Designing a minibinder against a Duganella histidine kinase

The target is a histidine kinase from an unclassified Duganella bacterium, possibly just one domain of it.

Target sequence: MKLLKNLGFGILLSCALLSPVLAGDKGSRDEAVSLTKKAVAFFGANGGAKTYAEINSNPERFVDRDLYVYVIDTKGIILAHGATPKVIGKDLSQVRDADGTYFVQQIIALVTANKAGWVDYKWVNPVTKQIESKSTYVEPIDGLGFAVGVYR

Starting binder, 67 residues: QNSSETKELLKQMYNYNREEVRRAMASAEGGGGSSSSSSISDDLLEIFDIIFDLMLQVAEEEEEERQ

Folding the sequences together gives this model.
């Protein structure tokens, strides 16, 4: 009995070096809205104290690449911040960005009007460590503004 | 490389907030002697410490890149 089977080995070229860097660092506008709504739903189910603790201390839940949640009240006080813990408890209402924008006052106006919207300003990107242009989605609930920004 | 642009943006941010920083510093040094009357001024000083720390981080990154 003659078994003459030379099967040619297929060389599977490994996929060319797929760079995850191109997909990795920046959140989209839709992703920012989704993350904001996730935090608002968590707040509705759990109340403020637990929600602020999760935002401040659980990046697996409320941080995604350069997307992070922060919460601000109608006085301009930061109640929670997923990227910059030093601003928690601070009144940012008088802070102007690098273009002179009172961005917290614009957020307060949306919250006071009970209106979701977008606020544009310059802020530090926690991934790149650079000051970048940011568009922040704000969703009001119970006199609070839940906010997630997209860096552009 | 955006480090020099970030440094310029930090300077612009400081300049826009200069009057509030000056007012906060005047309150802290002798404006009234009561810390309770200066709570918003204290918050502003701490925010500018955060901005200053960011500026130091950017400068350190530029120095490391030159080495």
């Amino acid at each position: 009995m003659k078994l003459l089977k030379n099967l040619g080995f297929g060389i599977l070229l490994s996929c060319a070096l797929l760079s995850p860097v191109l997909a990795g660092d920046k959140g989209s506008r839709d992703e920012a809205v989704s993350l904001t709504k996730k935090a608002v739903a968590f707040f509705g189910a759990n109340g403020g104290a637990k929600t602020y603790a999760e935002i401040n201390s659980n990046p697996e839940r409320f941080v995604d690449r350069d997307l992070y949640v922060y919460v601000i009240d109608t006085k301009g006080i930061i109640l929670a911040h997923g990227a910059t813990p030093k601003v928690i408890g601070k009144d940012l209402s008088q802070v102007r960005d690098a273009d002179g924008t009172y961005f917290v006052q614009q957020i307060i106006a949306l919250v006071t009007a009970n209106k979701a919207g977008w606020v544009d300003y310059k802020w530090v990107n926690p991934v790149t460590k650079q000051i970048e242009s940011k568009s922040t989605y704000v969703e009001p609930i119970d006199g609070l503004g839940f906010a997630v920004g997209v860096y552009r | 490389q955006n480090s020099s642009e970030t440094k310029e943006l930090l300077k612009q941010m400081y300049n826009y907030n200069r009057e509030e920083v000056r007012r906060a510093m005047a309150s802290a040094e002798g404006g009234g002697g009561s810390s309770s009357s200066s709570s918003i001024s204290d918050d502003l000083l701490e925010i500018f410490d955060i901005i200053f720390d960011l500026m130091l981080q950017v400068a350190e990154e530029e120095e490391e890149e030159r080495q």

The target's site has two parts. One runs from Thr84 to Gly100, mostly loop with a little helix, and the other is largely strand, covering Lys122 to Val124 and Thr128 to Ile131. The binder meets it with two helices. Every structure here, and every gain, loss or tie in binding, is a computational estimate rather than a measurement. Each variant is compared with the template, the best design so far.

Problem: In which direction does predicted binding move with M13F+I51Y?

Solution: Nowhere; it stays about flat. In the first helix, Phe13 gives up methionine's contact with the target's Trp123 and reaches Val95 and Arg96. In the second, Tyr51 meets the target's Trp123 and Ile131, where isoleucine had no steady partner. Binder Thr6 and Ile47 lose contacts, so gains and losses may cancel. The starting design remains the template.

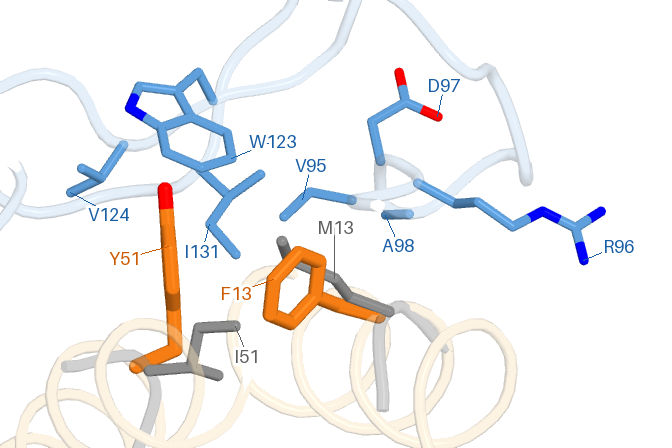
M13F+I51Y near the target's Val95 to Ala98, Trp123 and Ile131, with old side chains gray, new ones orange and target residues blue. Each close-up shows one of several predicted models, with close polar atoms joined by dashes; some don't hold up in repeat predictions, and the text doesn't count them.

Problem: How is the Y16S variant predicted to bind, compared with the template?

Solution: More weakly. Tyr16, in the first helix, lies across the target's loop at Arg96, Ala98, Asp99 and Gly100. With serine, the model cannot place the binder reliably. A broad ring probably covers this loop in a way that a small polar side chain cannot, and Tyr16 stays.

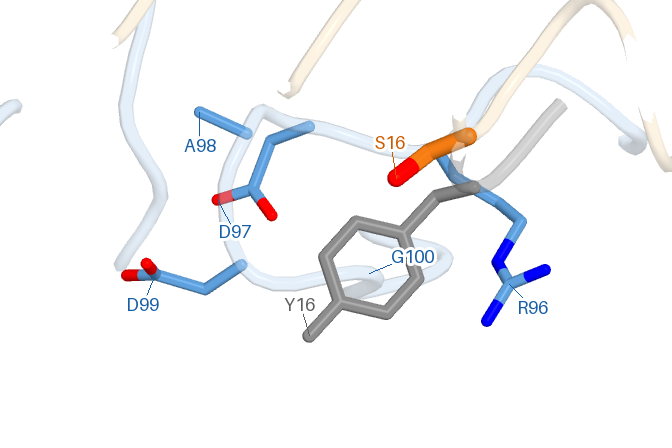
Y16S beside the target's Arg96 to Gly100.

Problem: Could L44V+E46D raise the predicted affinity?

Solution: Yes, it likely does. Both positions are in the second helix. Leu44 only grazes the target's Val95, whereas Val44 rests against Gln94. Asp46 keeps glutamate's salt bridge to the target's Lys90. Elsewhere, binder Met13 gains Arg96 and Val58 gains Lys129, while Ile47 loses Val95. Shorter side chains may seat the helix better, though neither is tested alone. Both enter the template.

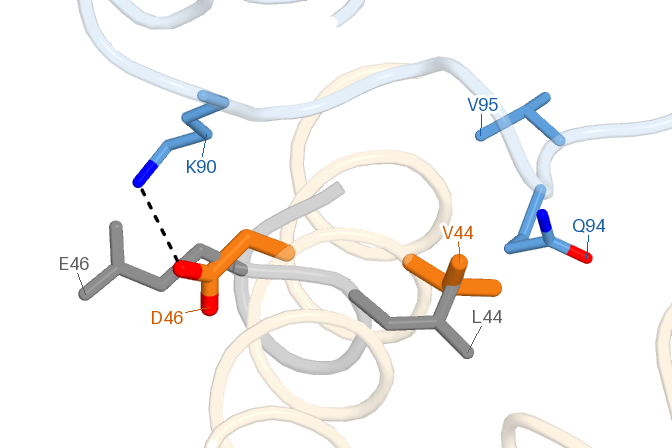
L44V+E46D with the target's Lys90, Gln94 and Val95.

Problem: Which way does Y16L+N17D shift the computed binding?

Solution: Sharply downward. The template covers the target's loop with Tyr16 and hydrogen-bonds to the Arg96 backbone with Asn17. The variant has no dependable bound structure. Leucine lacks the flat ring and aspartate lacks the amide's hydrogen-bond donor, so either could be responsible. Neither is kept.

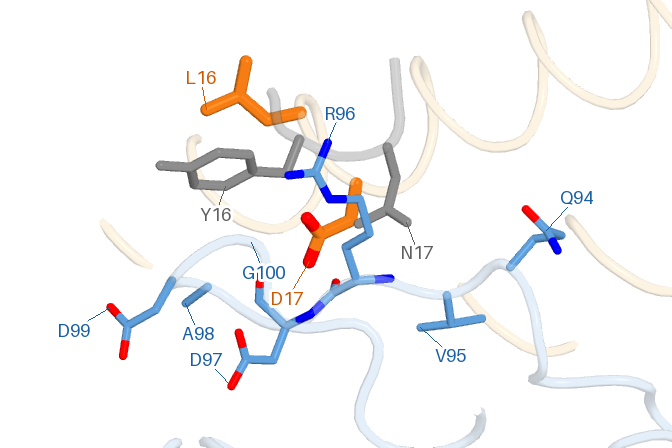
Y16L+N17D laid onto the earlier pose, beside the target's Gln94 to Gly100.

Problem: How does M13F+L54I+V58A compare with the template in modelled binding?

Solution: It binds more tightly. Phe13 trades the target's Trp123 for Val95 while still covering Arg96 to Ala98. Late in the second helix, Ile54 retains Val124 and Lys129, and Ala58 retains Lys129. Binder Ile47 regains Val95 and Ile51 reaches Val124, although Ser3 and Thr6 lose hydrogen bonds. Better nonpolar packing is a plausible cause, but the credit belongs to the set, and all three are carried forward.

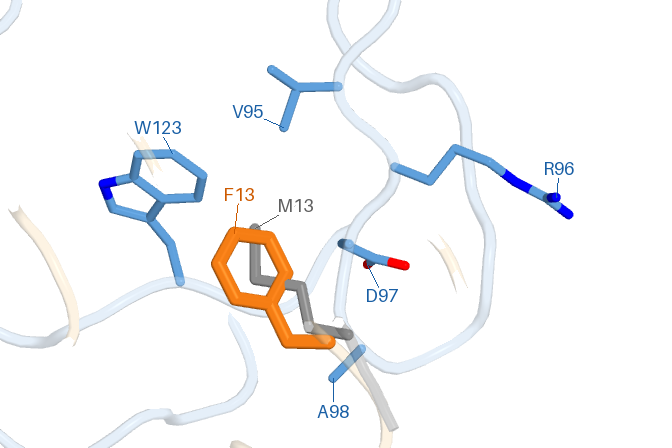
M13F against the target's Val95 to Ala98 and Trp123.

Problem: Might I54V+E61D strengthen predicted binding?

Solution: No, it likely weakens it. Both substitutions shorten side chains in the second helix. Val54 still touches the target's Val124 and Lys129, but Asp61 hardly reaches Lys129, with which Glu61 forms a salt bridge. Binder Asp53 gains a bridge to Lys86, while Ile47 loses Val95. Insufficient reach may be the trouble, and the template stands.

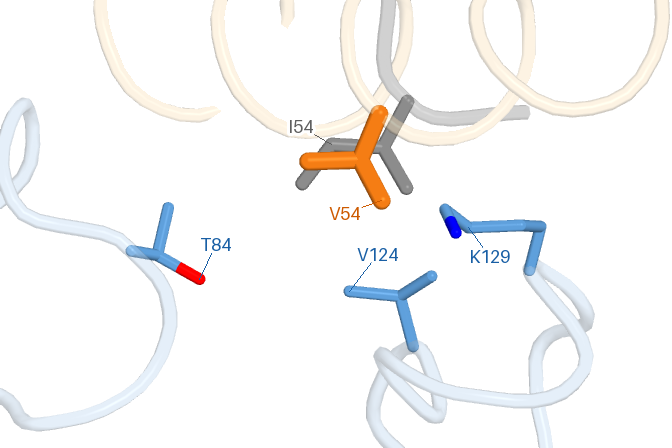
I54V among the target's Thr84, Val124 and Lys129.

Problem: Where does L10I+I47F+I50S take the predicted affinity?

Solution: Far downward. Binder Leu10 only brushes the target's Ile131, but Ile47 nestles among Val87, Lys90, Leu92, Val95 and Trp123, and Ile50 leans on Lys86 and Val87. No reliable pose emerges for the variant. Phenylalanine may crowd this largely nonpolar patch while serine leaves its edge bare. All three are dropped.

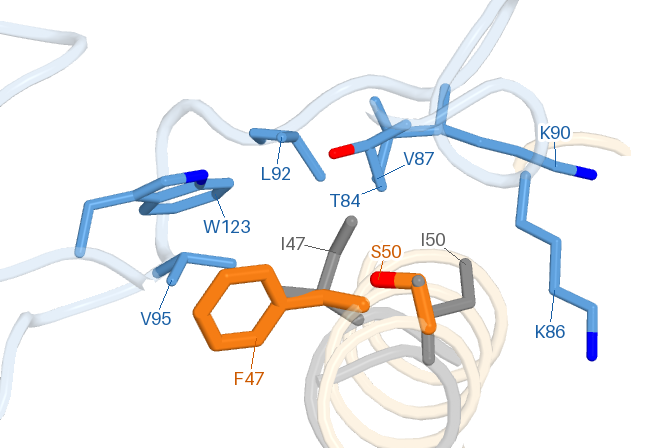
I47F+I50S near the target's Lys86, Val87, Leu92, Val95 and Trp123.

Problem: How is L10R+I47A expected to bind relative to the template?

Solution: Much more weakly, and again the model finds no convincing placement. Alanine probably underfills the patch that Ile47 occupies, while Arg10 brings a charge near the target's nonpolar Ile131. Position 47 may need a close fit, but both variants that alter it also alter Leu10, so the cause is uncertain. The template is unchanged.

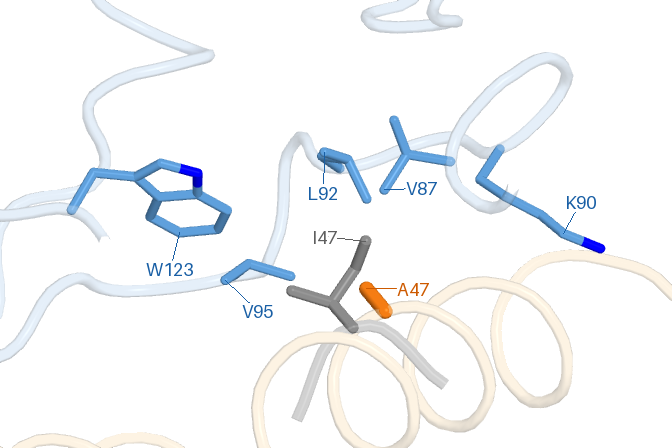
I47A facing the target's Val87, Lys90, Leu92, Val95 and Trp123.

Problem: Could Q12L+F13Y improve the computed binding?

Solution: No, it likely reduces it greatly. In the template, Gln12 touches the target's Ala98 and Phe13 covers Val95 to Ala98. The variant shifts position: its Leu12 has no steady partner, and Tyr13 hydrogen-bonds to the backbone of the target's Phe9 and touches the target's own Leu12, outside the site. The added hydroxyl may be hard to bury at the original location, though losing Gln12 could also matter. Neither is adopted.

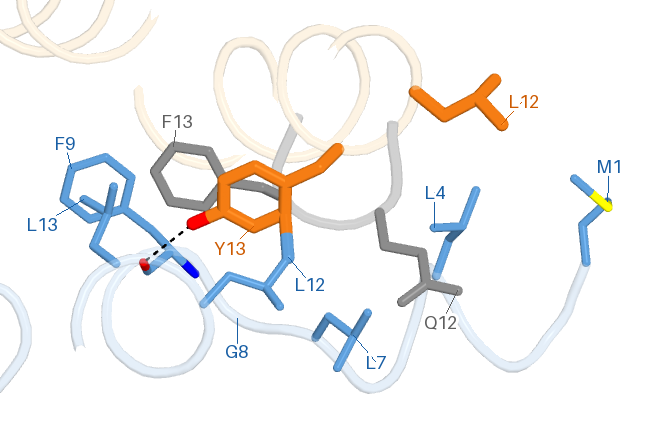
Q12L+F13Y near the target's Gly8, Phe9, Leu12 and Leu13, with the old binder laid onto the new pose.

Problem: In which direction does E20R move predicted binding?

Solution: Steeply downward. Glu20, in the first helix, has no steady target contact. Arg20 adds a hydrogen bond to the target's Gln94, while binder Asp43 loses its packing against Asp91. These changes do not explain so large a fall, but they show that a new hydrogen bond guarantees nothing. Glu20 stays.

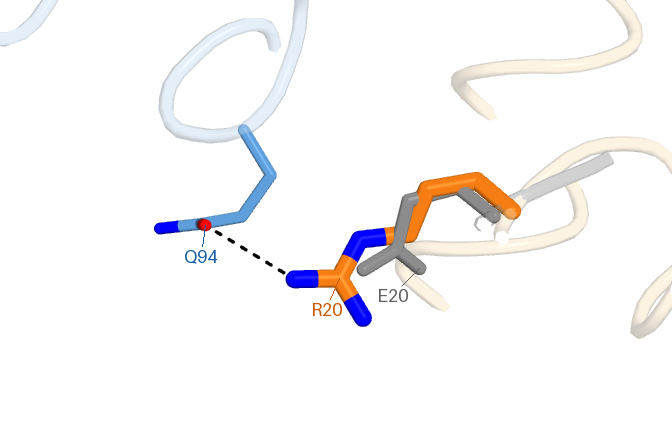
E20R beside the target's Gln94.

Problem: How does the modelled binding of L9Y+Y16F+D43A compare with the template's?

Solution: It is far weaker. In the first helix, Tyr9 keeps leucine's partners and adds the target's Ala98 and a hydrogen bond to the Lys122 backbone, while Phe16 covers the same loop as tyrosine. In the second, Ala43 forfeits aspartate's hydrogen bond to the Asp91 backbone. Binder Thr6 also loses Gln130, and Phe13 loses Arg96. These losses may outweigh the new contacts, but no one substitution can be blamed, and none is kept.

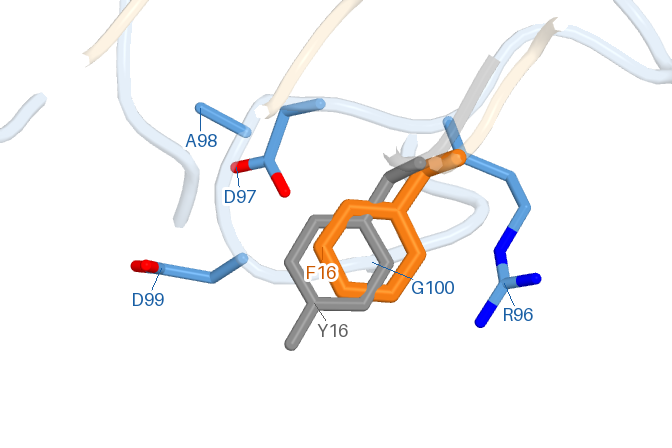
Y16F over the target's Arg96 to Gly100, with the old binder laid onto the new pose.

Problem: Could T6Q boost the predicted affinity?

Solution: Yes, it likely does. Thr6, early in the first helix, touches and hydrogen-bonds to the target's Gln130. Gln6 still touches Gln130, but also lies against Ile131 and moves the hydrogen bond to that residue's backbone. The longer side chain seems better able to present a polar group to the edge of this strand. Here one substitution earns the credit, and it joins the template.

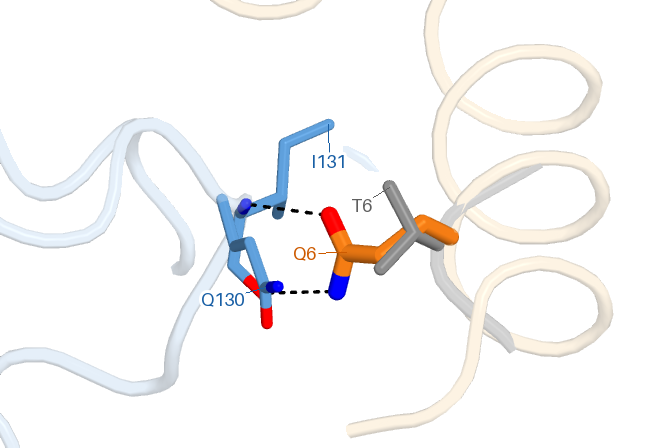
T6Q with the target's Gln130 and Ile131.

Problem: Which way does computed binding go with D43Y?

Solution: Down, by a wide margin. Tyr43 still touches the target's Lys90 and Asp91 but lacks aspartate's hydrogen bond to the Asp91 backbone. Nearby, binder Val44, Asp46 and Ile47 lose packing against Gln94, Lys90 and Val87, respectively. Alanine lost the same hydrogen bond, which suggests that a short polar side chain anchors this part of the helix. Asp43 is retained.

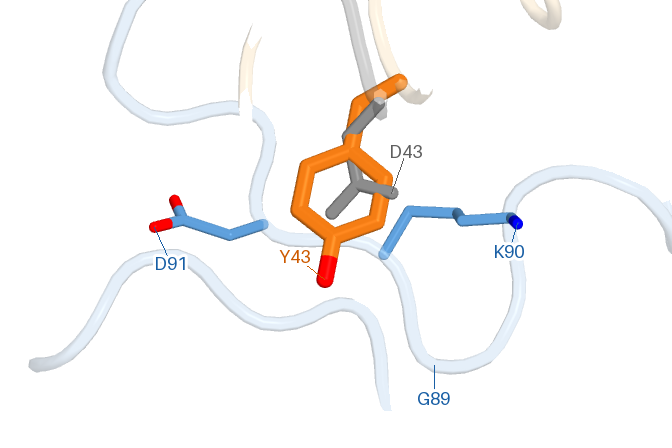
D43Y next to the target's Gly89, Lys90 and Asp91.

Problem: How is I51Y on its own predicted to bind, compared with the template?

Solution: More weakly. Ile51 sits against the target's Trp123 and Val124. Tyrosine adds Thr84, Val87 and a hydrogen bond to Trp123, but the binder shifts and its Glu61 loses the salt bridge to Lys129. The ring may be too bulky for this template, although it accompanied M13F in the starting design without net cost. Ile51 stays.

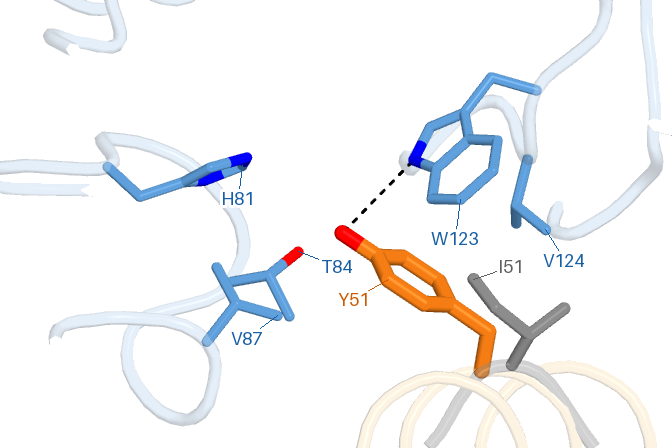
I51Y among the target's Thr84, Val87, Trp123 and Val124, with the old binder laid onto the new pose.

Problem: Might E20R+E62A increase the expected affinity?

Solution: No, it likely lowers it. Arg20 again hydrogen-bonds to the target's Gln94, and position 62, late in the second helix, has no steady target contact as either residue. Binder Glu61 loses its bridge to Lys129, which may contribute. The fall is milder than with E20R alone, but the template has changed since, so Ala62 cannot be credited. Neither is kept.

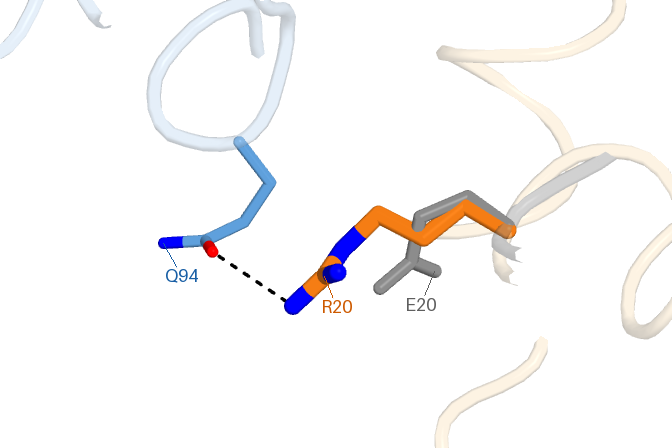
E20R near the target's Gln94.

Problem: Where does predicted binding move with I50L?

Solution: Downward. Ile50 rests on the target's Lys86 and Val87. Leucine keeps Lys86 but exchanges Val87 for Thr84, and binder Glu61 loses its Lys129 bridge. The two side chains are the same size, so the branching pattern probably matters to how the helix sits. The template keeps isoleucine.

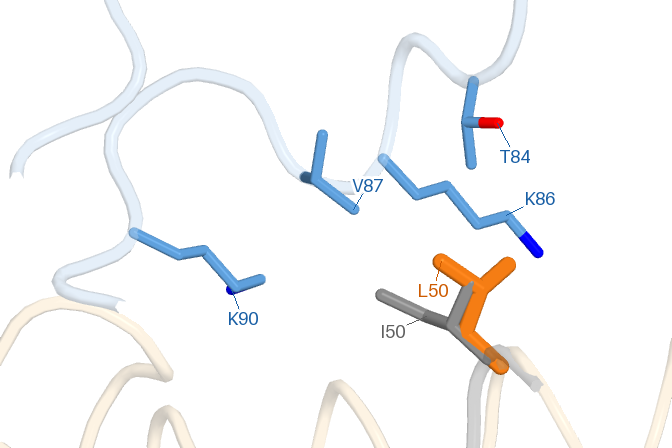
I50L by the target's Thr84, Lys86, Val87 and Lys90.

Problem: How does Q12R+E20R compare with the template in computed binding?

Solution: It binds far more weakly. Arg12 touches the target's Ala98 as glutamine does, Arg20 hydrogen-bonds to Gln94 and Tyr102, and binder Leu9, Leu10 and Phe13 gain contacts. None of this accounts for the drop, though every variant carrying Arg20 has fared worse than its template. Both substitutions are set aside.

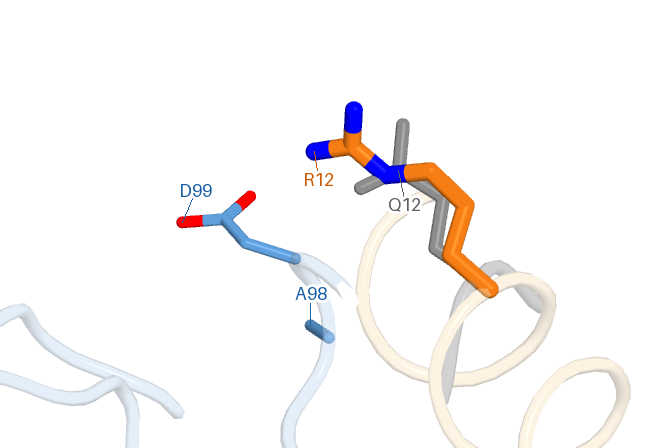
Q12R beside the target's Ala98 and Asp99.

Problem: Could Q12H+F13R+I54L tighten predicted binding?

Solution: No, it likely weakens it severely, and the bound arrangement becomes uncertain. The substitutions replace Gln12 at the target's Ala98, Phe13 at Val95 to Ala98, and Ile54 at Val124 and Lys129. Leu54 was tolerated in earlier templates, so suspicion falls more on the first helix, especially on a charged arginine where nonpolar residues have served. None is carried forward.

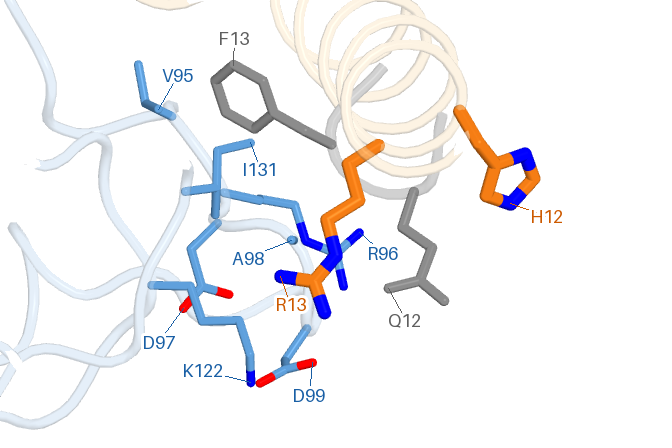
Q12H+F13R laid onto the earlier pose, near the target's Val95 to Asp99, Lys122 and Ile131.

The best design overall is the last template, T6Q+M13F+L44V+E46D+L54I+V58A. It is predicted to bind far better than the starting design, with a confidently modelled interface.

Final sequence: QNSSEQKELLKQFYNYNREEVRRAMASAEGGGGSSSSSSISDDVLDIFDIIFDIMLQAAEEEEEERQ

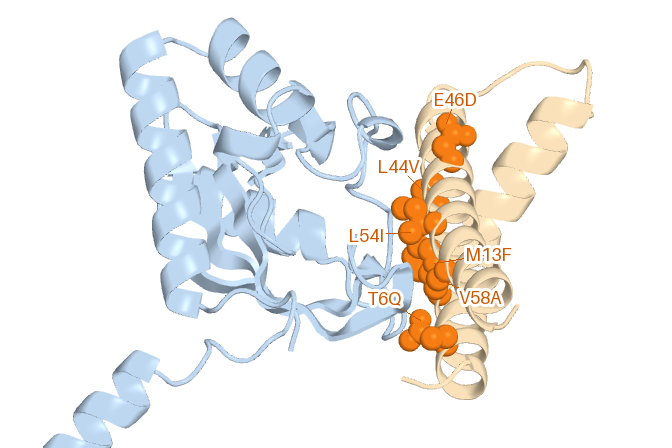
The whole final complex, with the target pale blue, the binder pale orange and side chains that differ from the start as orange spheres.

What does this target want from a binder? In the first helix, the predictions favor a nonpolar ring at position 13 and tyrosine at 16 to cover the target's Val95 to Gly100 loop, with Asn17 bonding to the Arg96 backbone. They also favor glutamine at 6, which reaches the backbone of the target's Ile131.

In the second helix, they favor isoleucines at 47, 50, 51 and 54 against the nonpolar surface formed by the target's Val87, Leu92, Val95, Trp123 and Val124, with small Val44 and Ala58 nearby. Acidic residues flank this core: Asp43 bonds to the target's Asp91 backbone, Asp46 pairs with Lys90, and Glu61 reaches Lys129. The evidence is most direct for positions 6, 16, 43, 50 and 51, where single substitutions test the preference.

The predictions argue against serine at 16, arginine at 20, tyrosine at 43 or 51 and leucine at 50. Less certainly, they discourage polar groups at 13, a change of size at 47 and a shorter acid at 61. Extra contacts often accompany weaker predicted binding here, so a substitution is best judged by whether both helices stay seated and the existing anchors survive.